Designing a minibinder against a DUF218 domain-containing protein

The surface covered here belongs to a DUF218 domain-containing protein from a Candidatus Uhrbacteria bacterium. It offers two stretches of strand with a helix alongside, and the 69-residue binder lies across all three. Every structure and every effect on binding described below is a computer prediction, with no measurement behind it.

Target sequence: MNSRRIEAVTVMFCGPHDNDGMVSFRRVDHAITVANRESSPLLLAGDARRGYDLVLFRIRAIEGGVRDVQNLYHPKANTLSDAGSLARQLLTPRFQQVVEILLVTDSWHMARASCMLAGELARICQGRTFTLVSKDVTIGPTPPEHVLDGELRGKEDYLRGAYGQRAVVQPFGKPSAGRV

Starting binder sequence: MTAIIIIYYNDDGDVVRTVASNARLLSVERDDDDDTVTFTYEVNGDDPRTYTPKLYEGHPILLIILDFD

Co-folded model of the target and the binder:
């Protein structure tokens, strides 16, 4: 019997896009650092057109010392499917004790990724509560403006019910003068 | 069914933590004296539970209530 419970996982969203691969490999290196520091399994979510990138990412993670690496492959991955793949994996017996998720993705993607992952976790993993800890990476050039606009639009679409859910949003906190 | 998502931001406006629960929100109570907000919610028909995050010097906490079709 293994005396160690799996109460936390590190998940990397392997990339909403991979222009030349270099950002994706830098993202994997950050995920390796997080997983090793937390002594957690590392879950790699994304697509690997023709199955290639996730294989390379897993090999890199193993060579970087991560003992427990698992790919969450989807053939046409996007943020929603990455979130869904993780949520479904957390239903398996091995991960039923998980309460903390260390989410690795780019800083510019974290707001949408964390929001959509939270929604899909709540939808799929009924009766459970998760804490997502942002472990974003700031590596590579700033994305073009249309990519950043897509982040805002995609998050708004999720909350507006484009994927079959409706949201009510309530901020709490007293804004400083001039902040809104 | 419903979900509760609570998003915490740092001073720079970055998301640092998100709590996700499949839960039905029963009430939200703000205590301006303590700068806290308390969420009362129900999971799987169990007895109601509470969660009281602290509003660190006015930093926003965003509550999102999702209603799934």
């Amino acid at each position: 019997m293994n005396s160690r419970r799996i109460e936390a996982v590190t998940v990397m969203f392997c990339g909403p896009h991979d222009n030349d691969g270099m950002v994706s490999f830098r993202r994997v290196d950050h995920a390796i650092t997080v997983a090793n520091r937390e002594s957690s399994p590392l879950l790699l979510a994304g697509d690997a057109r023709r199955g290639y990138d996730l294989v390379l990412f897993r090999i890199r993670a193993i060579e970087g010392g991560v003992r427990d690496v698992q790919n969450l492959y989807h053939p046409k991955a996007n943020t929603l499917s990455d979130a869904g793949s993780l949520a479904r994996q957390l239903l398996t017996p091995r991960f039923q004790q998980v309460v903390e998720i260390l989410l690795v993705t780019d800083s510019w993607h974290m707001a949408r990724a964390s929001c959509m992952l939270a929604g899909e976790l709540a939808r799929i993993c009924q009766g459970r509560t998760f804490t997502l800890v942002s472990k974003d990476v700031t590596i590579g050039p700033t994305p073009p403006e249309h990519v950043l606009d897509g982040e805002l639009r995609g998050k708004e679409d999720y909350l507006r019910g484009a994927y079959g859910q409706r949201a009510v949003v309530q901020p709490f906190g007293k804004p400083s003068a001039g902040r809104v | 069914m419903t979900a509760i998502i609570i998003i915490y931001y740092n001073d720079d406006g970055d998301v640092v933590r998100t709590v996700a629960s499949n839960a039905r929100l029963l009430s939200v109570e703000r205590d301006d004296d303590d700068d806290t907000v308390t969420f009362t919610y129900e999971v799987n028909g169990d007895d109601p539970r509470t969660y009281t995050p602290k509003l660190y010097e006015g930093h926003p906490i965003l509550l999102i209530i999702l209603d799934f079709d």

At the outset, the binder's second strand pairs through backbone hydrogen bonds with target F130, L132 and S134. Its sixth strand pairs in the same way with target R166, V168, Q170 and F172. Binder I5 and A20 rest on A118 of the target helix, while several nonpolar binder side chains gather around target F172. Each round makes one substitution in the binder and compares the variant with the best design so far.

1. F68->S changes a residue near the end of the binder's sixth strand, where the phenyl ring lies against target R123 and Q165. The predicted interaction with the target suffers. Serine makes no lasting contact, and although binder L66 picks up target Y163, binder V28 and F39 lose target F172 and binder M1 loses target Q126. A broad, flat ring can stack against an arginine side chain, which is probably what serine fails to supply. F68 stays.

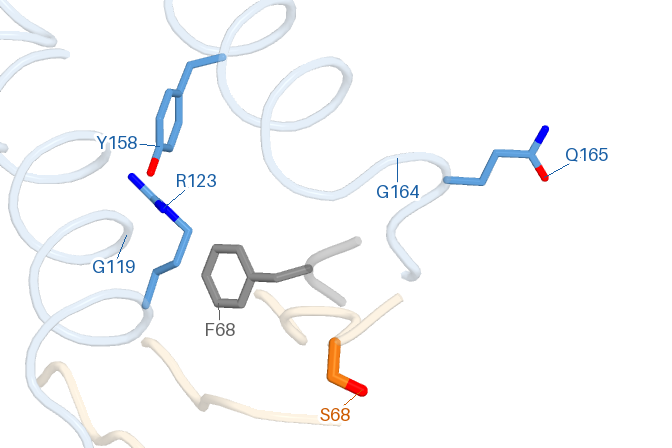
F68->S near target R123 and Q165, with the old side chain in gray, the new one in orange and target residues in blue. Here and below, any dashes link polar atoms that lie close in one sampled model; the text follows the consensus of the predictions, so the two can differ.

2. V37->L lengthens a side chain in the fourth strand that leans on target F172. The thing to know about this substitution is that it weakens the modelled interaction. Leucine still reaches F172, but binder F39 no longer does, and binder L63 loses its side-chain contact with target Q170. The extra carbon and different branching may displace neighbours in an already snug cluster, so valine is kept.

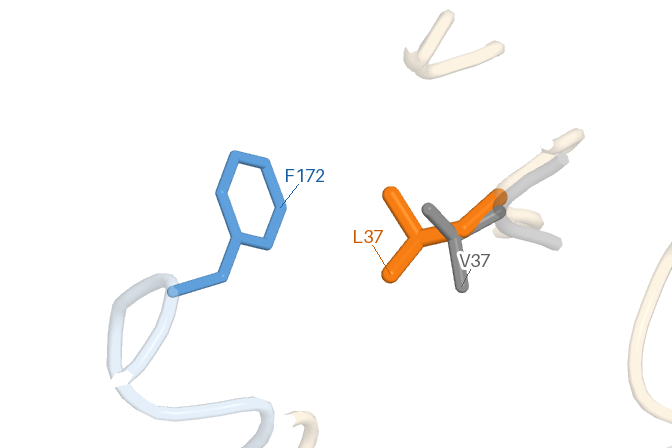
V37->L beside target F172.

3. I61->V trims a methyl group from a sixth-strand residue whose backbone is hydrogen-bonded to target F172. Basically, it pushes predicted binding downward. The backbone bond survives and binder P60 gains target G173, but binder V28 comes away from F172. Isoleucine may help position the residues around that ring even without resting on it directly. It remains in place.

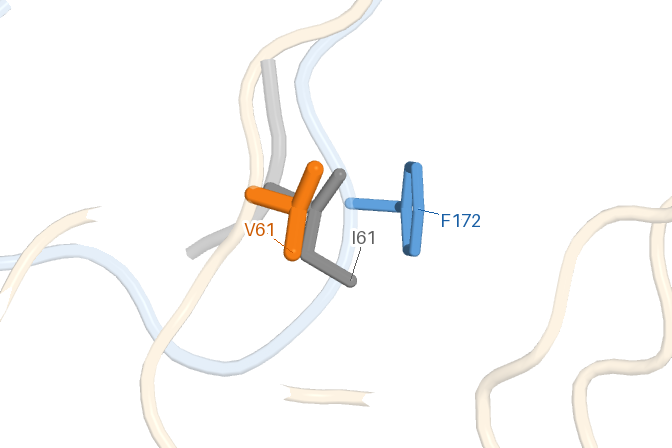
I61->V beside target F172.

4. I61->Y puts an aromatic ring on the same residue, the backbone partner of target F172. The computed interaction suffers. Tyrosine keeps the backbone bond and adds its own contact with F172, while binder F39 and L55 lose theirs and binder L63 loses its packing against target Q170. The new contact seems to come at the expense of the existing fit, and the variant is dropped.

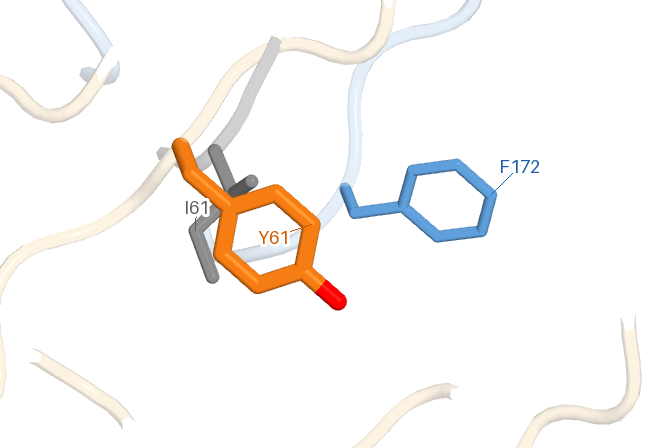
I61->Y beside target F172.

5. V28->P alters the third strand, where valine is another of the side chains touching target F172. This substitution is predicted to weaken the interaction. Proline has no steady hold on the target, and binder L55 also loses F172. Proline lacks a backbone NH and fits poorly within most strands, so it plausibly disturbs the shape that valine gives this patch. V28 is retained.

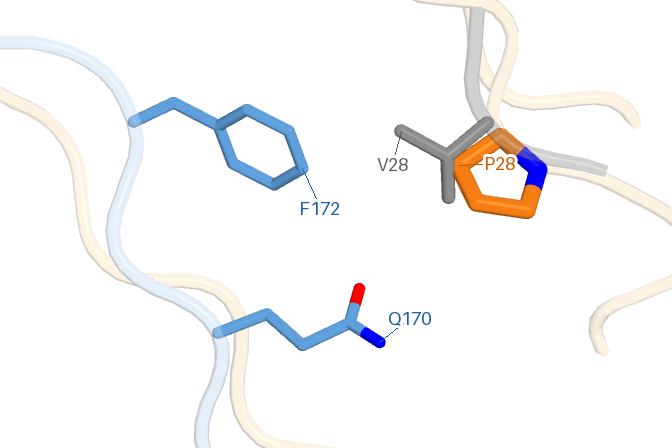
V28->P near target Q170 and F172.

6. Y51->H replaces a fifth-strand tyrosine that has no lasting contact with the target. Basically, it pushes predicted binding upward. Histidine stays clear of the target too, but elsewhere binder R30 forms a hydrogen bond to the backbone of target G173, and binder D35 forms a salt bridge with target K174. The smaller ring may let the binder settle differently, though the contacts do not show how the effect travels. H51 becomes part of the best design so far.

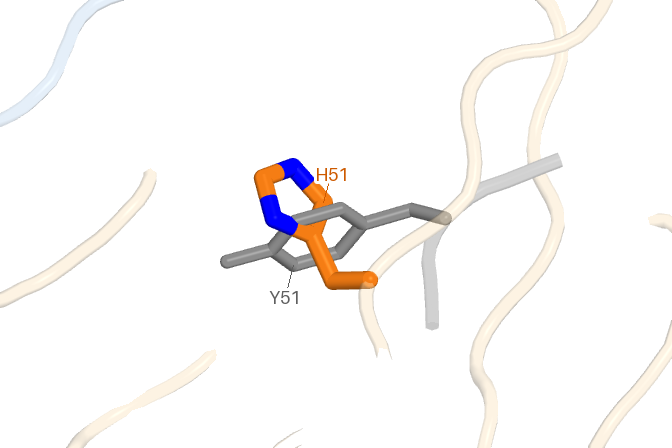
Y51->H, with no target residue close enough to be drawn.

7. F68->Q exchanges the ring, now lying against target R123 and Y163, for a flexible amide. The predicted interaction suffers badly. The variant has no reliable placement on the target, so its contacts cannot be described. Glutamine is longer than serine but likewise lacks an aromatic face, which may be the common problem. Phenylalanine is kept.

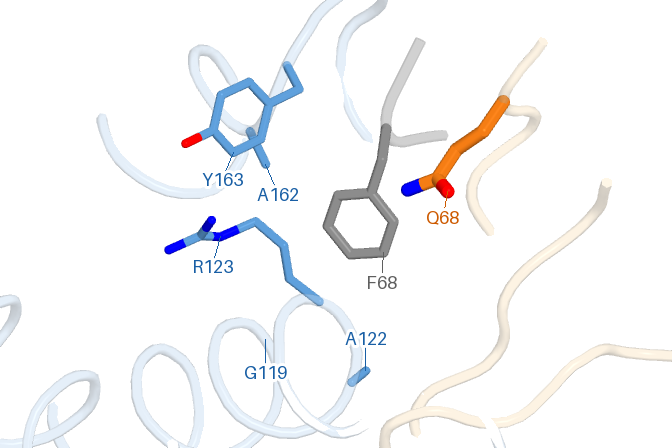
F68->Q, with the variant laid onto the earlier design's pose near target A122, R123 and Y163.

8. N22->Y changes the loop after the second strand. The asparagine hydrogen-bonds to the backbone of target A122 and G127, nestles against A122 and Q126, and pairs its own backbone with target R128. The thing to know here is that the substitution greatly weakens the modelled interaction. Tyrosine retains only the contact with Q126, and the links from binder R30 and D35 to target G173 and K174 vanish as well. A small polar group can satisfy exposed backbone at the end of a helix, where a bulky ring probably cannot fit. N22 stays.

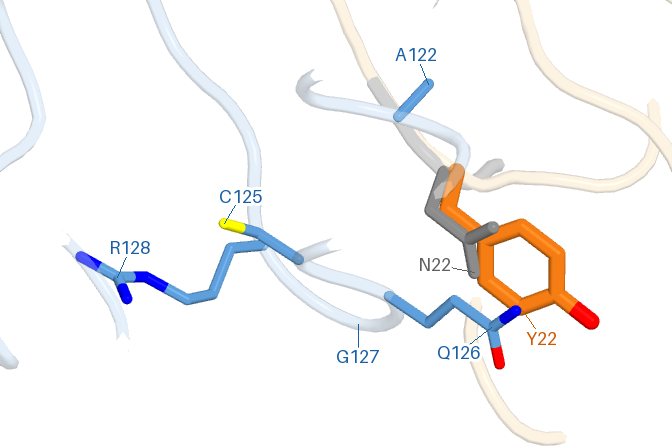
N22->Y among target A122, Q126, G127 and R128.

9. S21->Q lengthens a second-strand residue that touches target T129 and hydrogen-bonds to it. Basically, it pushes predicted binding far downward. No dependable bound arrangement emerges, so any explanation is tentative. Serine holds its hydroxyl close to the backbone, and glutamine may be too long to make a similar bond between closely paired strands. Serine is retained.

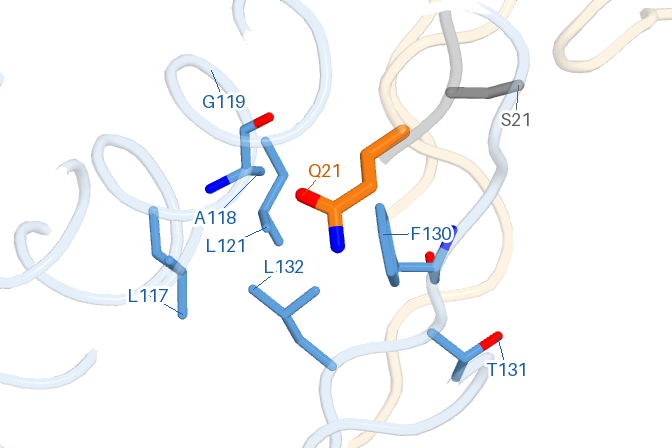
S21->Q, with the variant laid onto the earlier design's pose near target A118, L121, F130 and L132.

10. I65->V shortens a sixth-strand residue whose backbone pairs with target V168. The computed interaction benefits. Valine makes the same backbone bond and nothing else visibly changes, so the contacts do not explain the gain. Both residues are branched at the beta carbon and suit strands, and the smaller may simply sit more comfortably. V65 joins H51 in the best design so far.

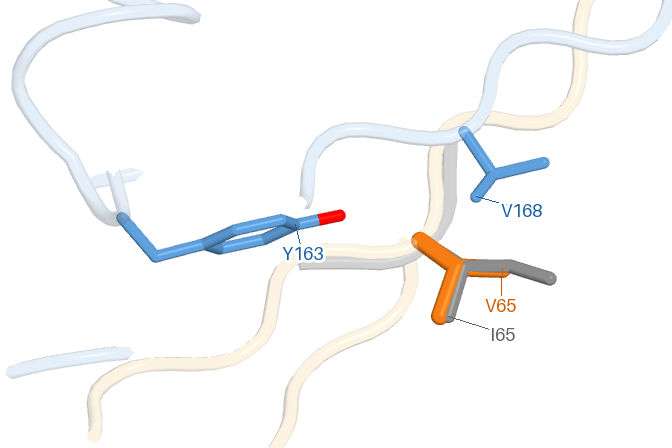
I65->V near target Y163 and V168.

11. Y56->L replaces a loop tyrosine that only grazes target K174. This substitution leaves the predicted interaction essentially alone. Leucine makes no persistent contact with the target, which suggests that the glancing touch contributes little. With nothing gained, Y56 remains.

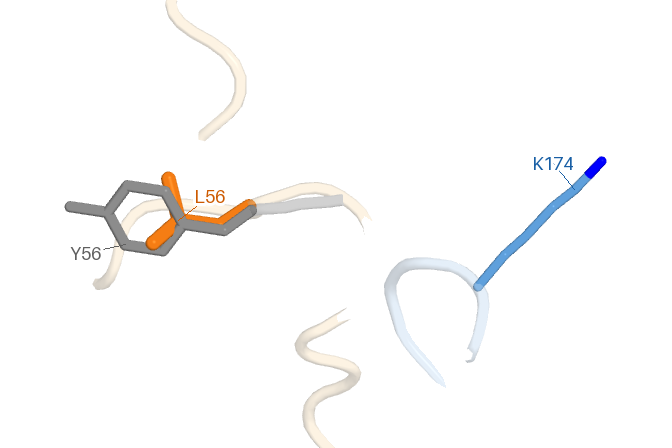
Y56->L near target K174.

12. F68->W enlarges the ring that rests on target R123. Basically, it moves predicted binding neither way. Tryptophan keeps R123 and also reaches target Q165. An aromatic face appears to be what matters, with room for a larger one but no evident reward for it. The best design so far keeps phenylalanine.

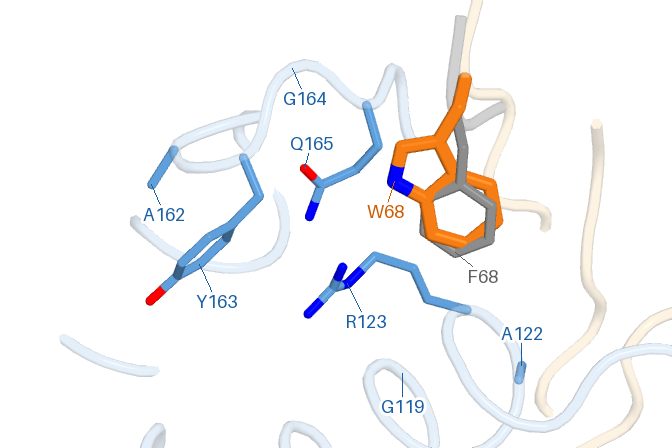
F68->W near target A122, R123, Y163 and Q165.

13. V28->F places an aromatic ring where the third-strand valine meets target F172. The modelled interaction suffers severely. The new ring does touch F172, and binder I61 now does too, so lost contacts cannot account for the result. Crowding is a reasonable guess. Taken with the proline variant, this suggests a need for a compact, strand-friendly residue, and valine stays.

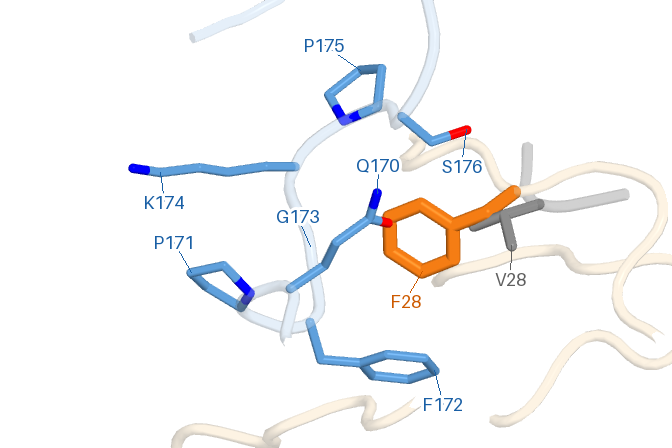
V28->F near target Q170, P171, F172 and G173.

14. I61->V returns, this time in a binder carrying H51 and V65, where isoleucine still pairs its backbone with target F172. The substitution is predicted to weaken the interaction greatly. The backbone bond persists and no other contact changes, leaving the size of the drop unexplained. Since both smaller and larger replacements fare worse, isoleucine may fit the local packing especially closely. It is kept.

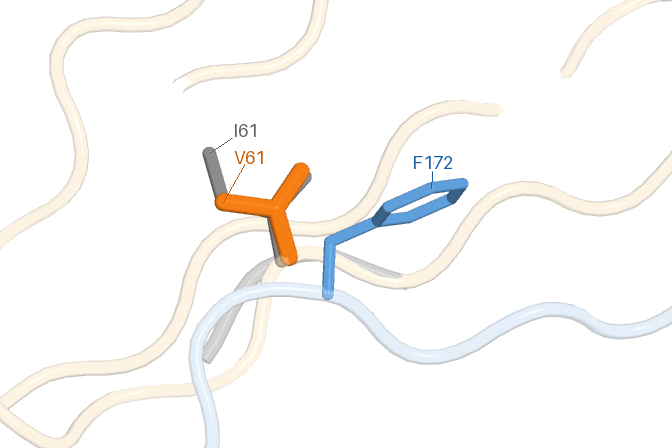
I61->V beside target F172, in the binder carrying H51 and V65.

15. F68->D puts a short, acidic side chain in place of the ring lying on target R123. Basically, it pushes predicted binding steeply downward. Aspartate forms no salt bridge with R123 and merely brushes target R166, while binder M1 loses target Q126 and binder L66 gains target L159. An opposite charge is apparently no replacement for a ring against this arginine, so F68 remains.

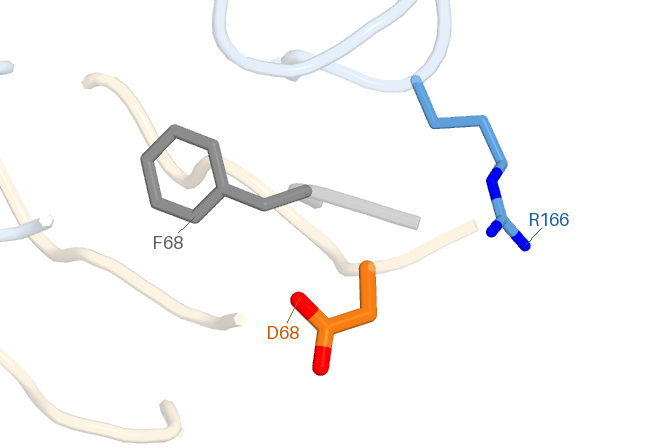
D68 of F68->D near target R166, with the old binder laid onto the new pose.

16. F68->L keeps the side chain on target R123 nonpolar but makes it aliphatic. The computed interaction suffers heavily. Leucine still touches R123, and at target F172 binder I61 gains a contact while binder F39 loses one. Hydrophobicity alone seems insufficient. A flat ring, able to stack with arginine or make a cation-pi interaction, best accounts for all the variants tried here. Phenylalanine stays.

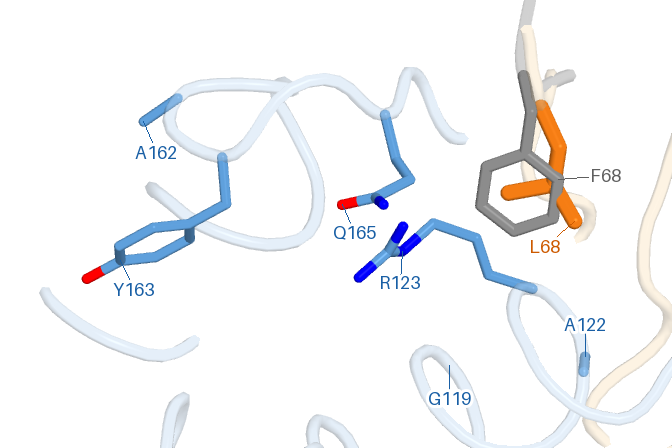
F68->L near target A122, R123, Y163 and Q165.

17. A20->I enlarges a second-strand residue that sits against target A118 and pairs its backbone with target F130. The thing to know about A20->I is that it strengthens the predicted interaction. Isoleucine itself only skims target R128 and T129, because the strand slips by one residue. Binder V15, R17 and V19 now pair with target S134, L132 and F130, taking over from binder V16, T18 and A20. V19 covers target A118 and A122, binder S21 inherits the hydrogen bonds of N22, and binder D14 gains a salt bridge with target K135. Isoleucine is probably too large for alanine's place, and so favors a new alignment that happens to fit better. The substitution is carried forward.

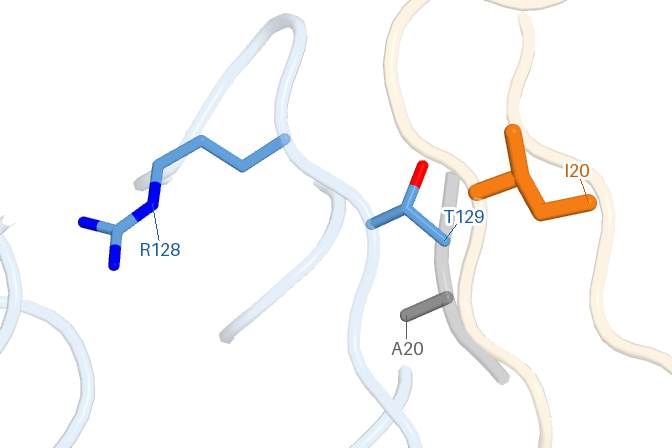
A20->I near target R128 and T129, with the old binder laid onto the new pose.

The best design overall combines A20->I, Y51->H and I65->V. Its predicted binding is far better than that of the starting design, and its interface is modelled with confidence.

Final binder sequence: MTAIIIIYYNDDGDVVRTVISNARLLSVERDDDDDTVTFTYEVNGDDPRTHTPKLYEGHPILLIVLDFD

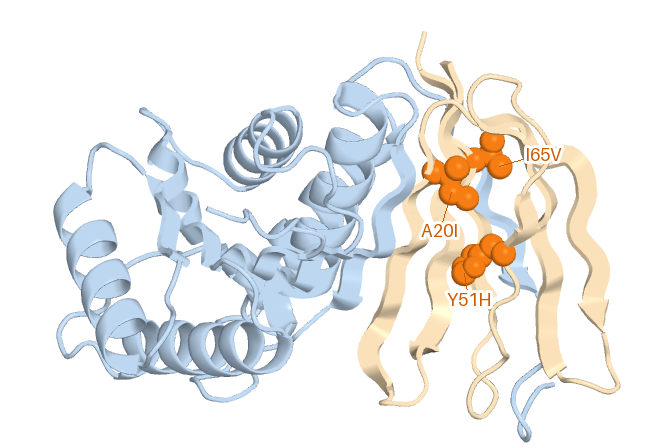
The final complex, with the target in pale blue, the binder in pale orange and the side chains that differ from the start as orange spheres.

For this target, the predictions favor a binder that pairs backbone with both exposed strands, along target R128 to S134 and R166 to F172. Around target F172 they favor a closely fitted nonpolar cluster of binder V28, V37, F39 and L63, with isoleucine at 61 and valine at 65 in the pairing strand. Against target R123 they favor an aromatic ring at binder position 68, either phenylalanine or tryptophan.

Where the target helix ends, near A122 and G127, the models favor a small polar side chain that bonds to backbone, first binder N22 and finally S21. The final alignment, obtained with isoleucine at 20, also sets binder V19 against target A118 and A122. At the edges, acidic binder D14 and D35 meet target K135 and K174, though neither is tested separately, and histidine at 51 appears to help indirectly.

The predictions argue against added bulk or proline in the cluster around target F172, against shortening binder I61, and against the nonaromatic residues tried at 68. They also disfavor larger residues at binder 21 and 22, at least in the original strand alignment.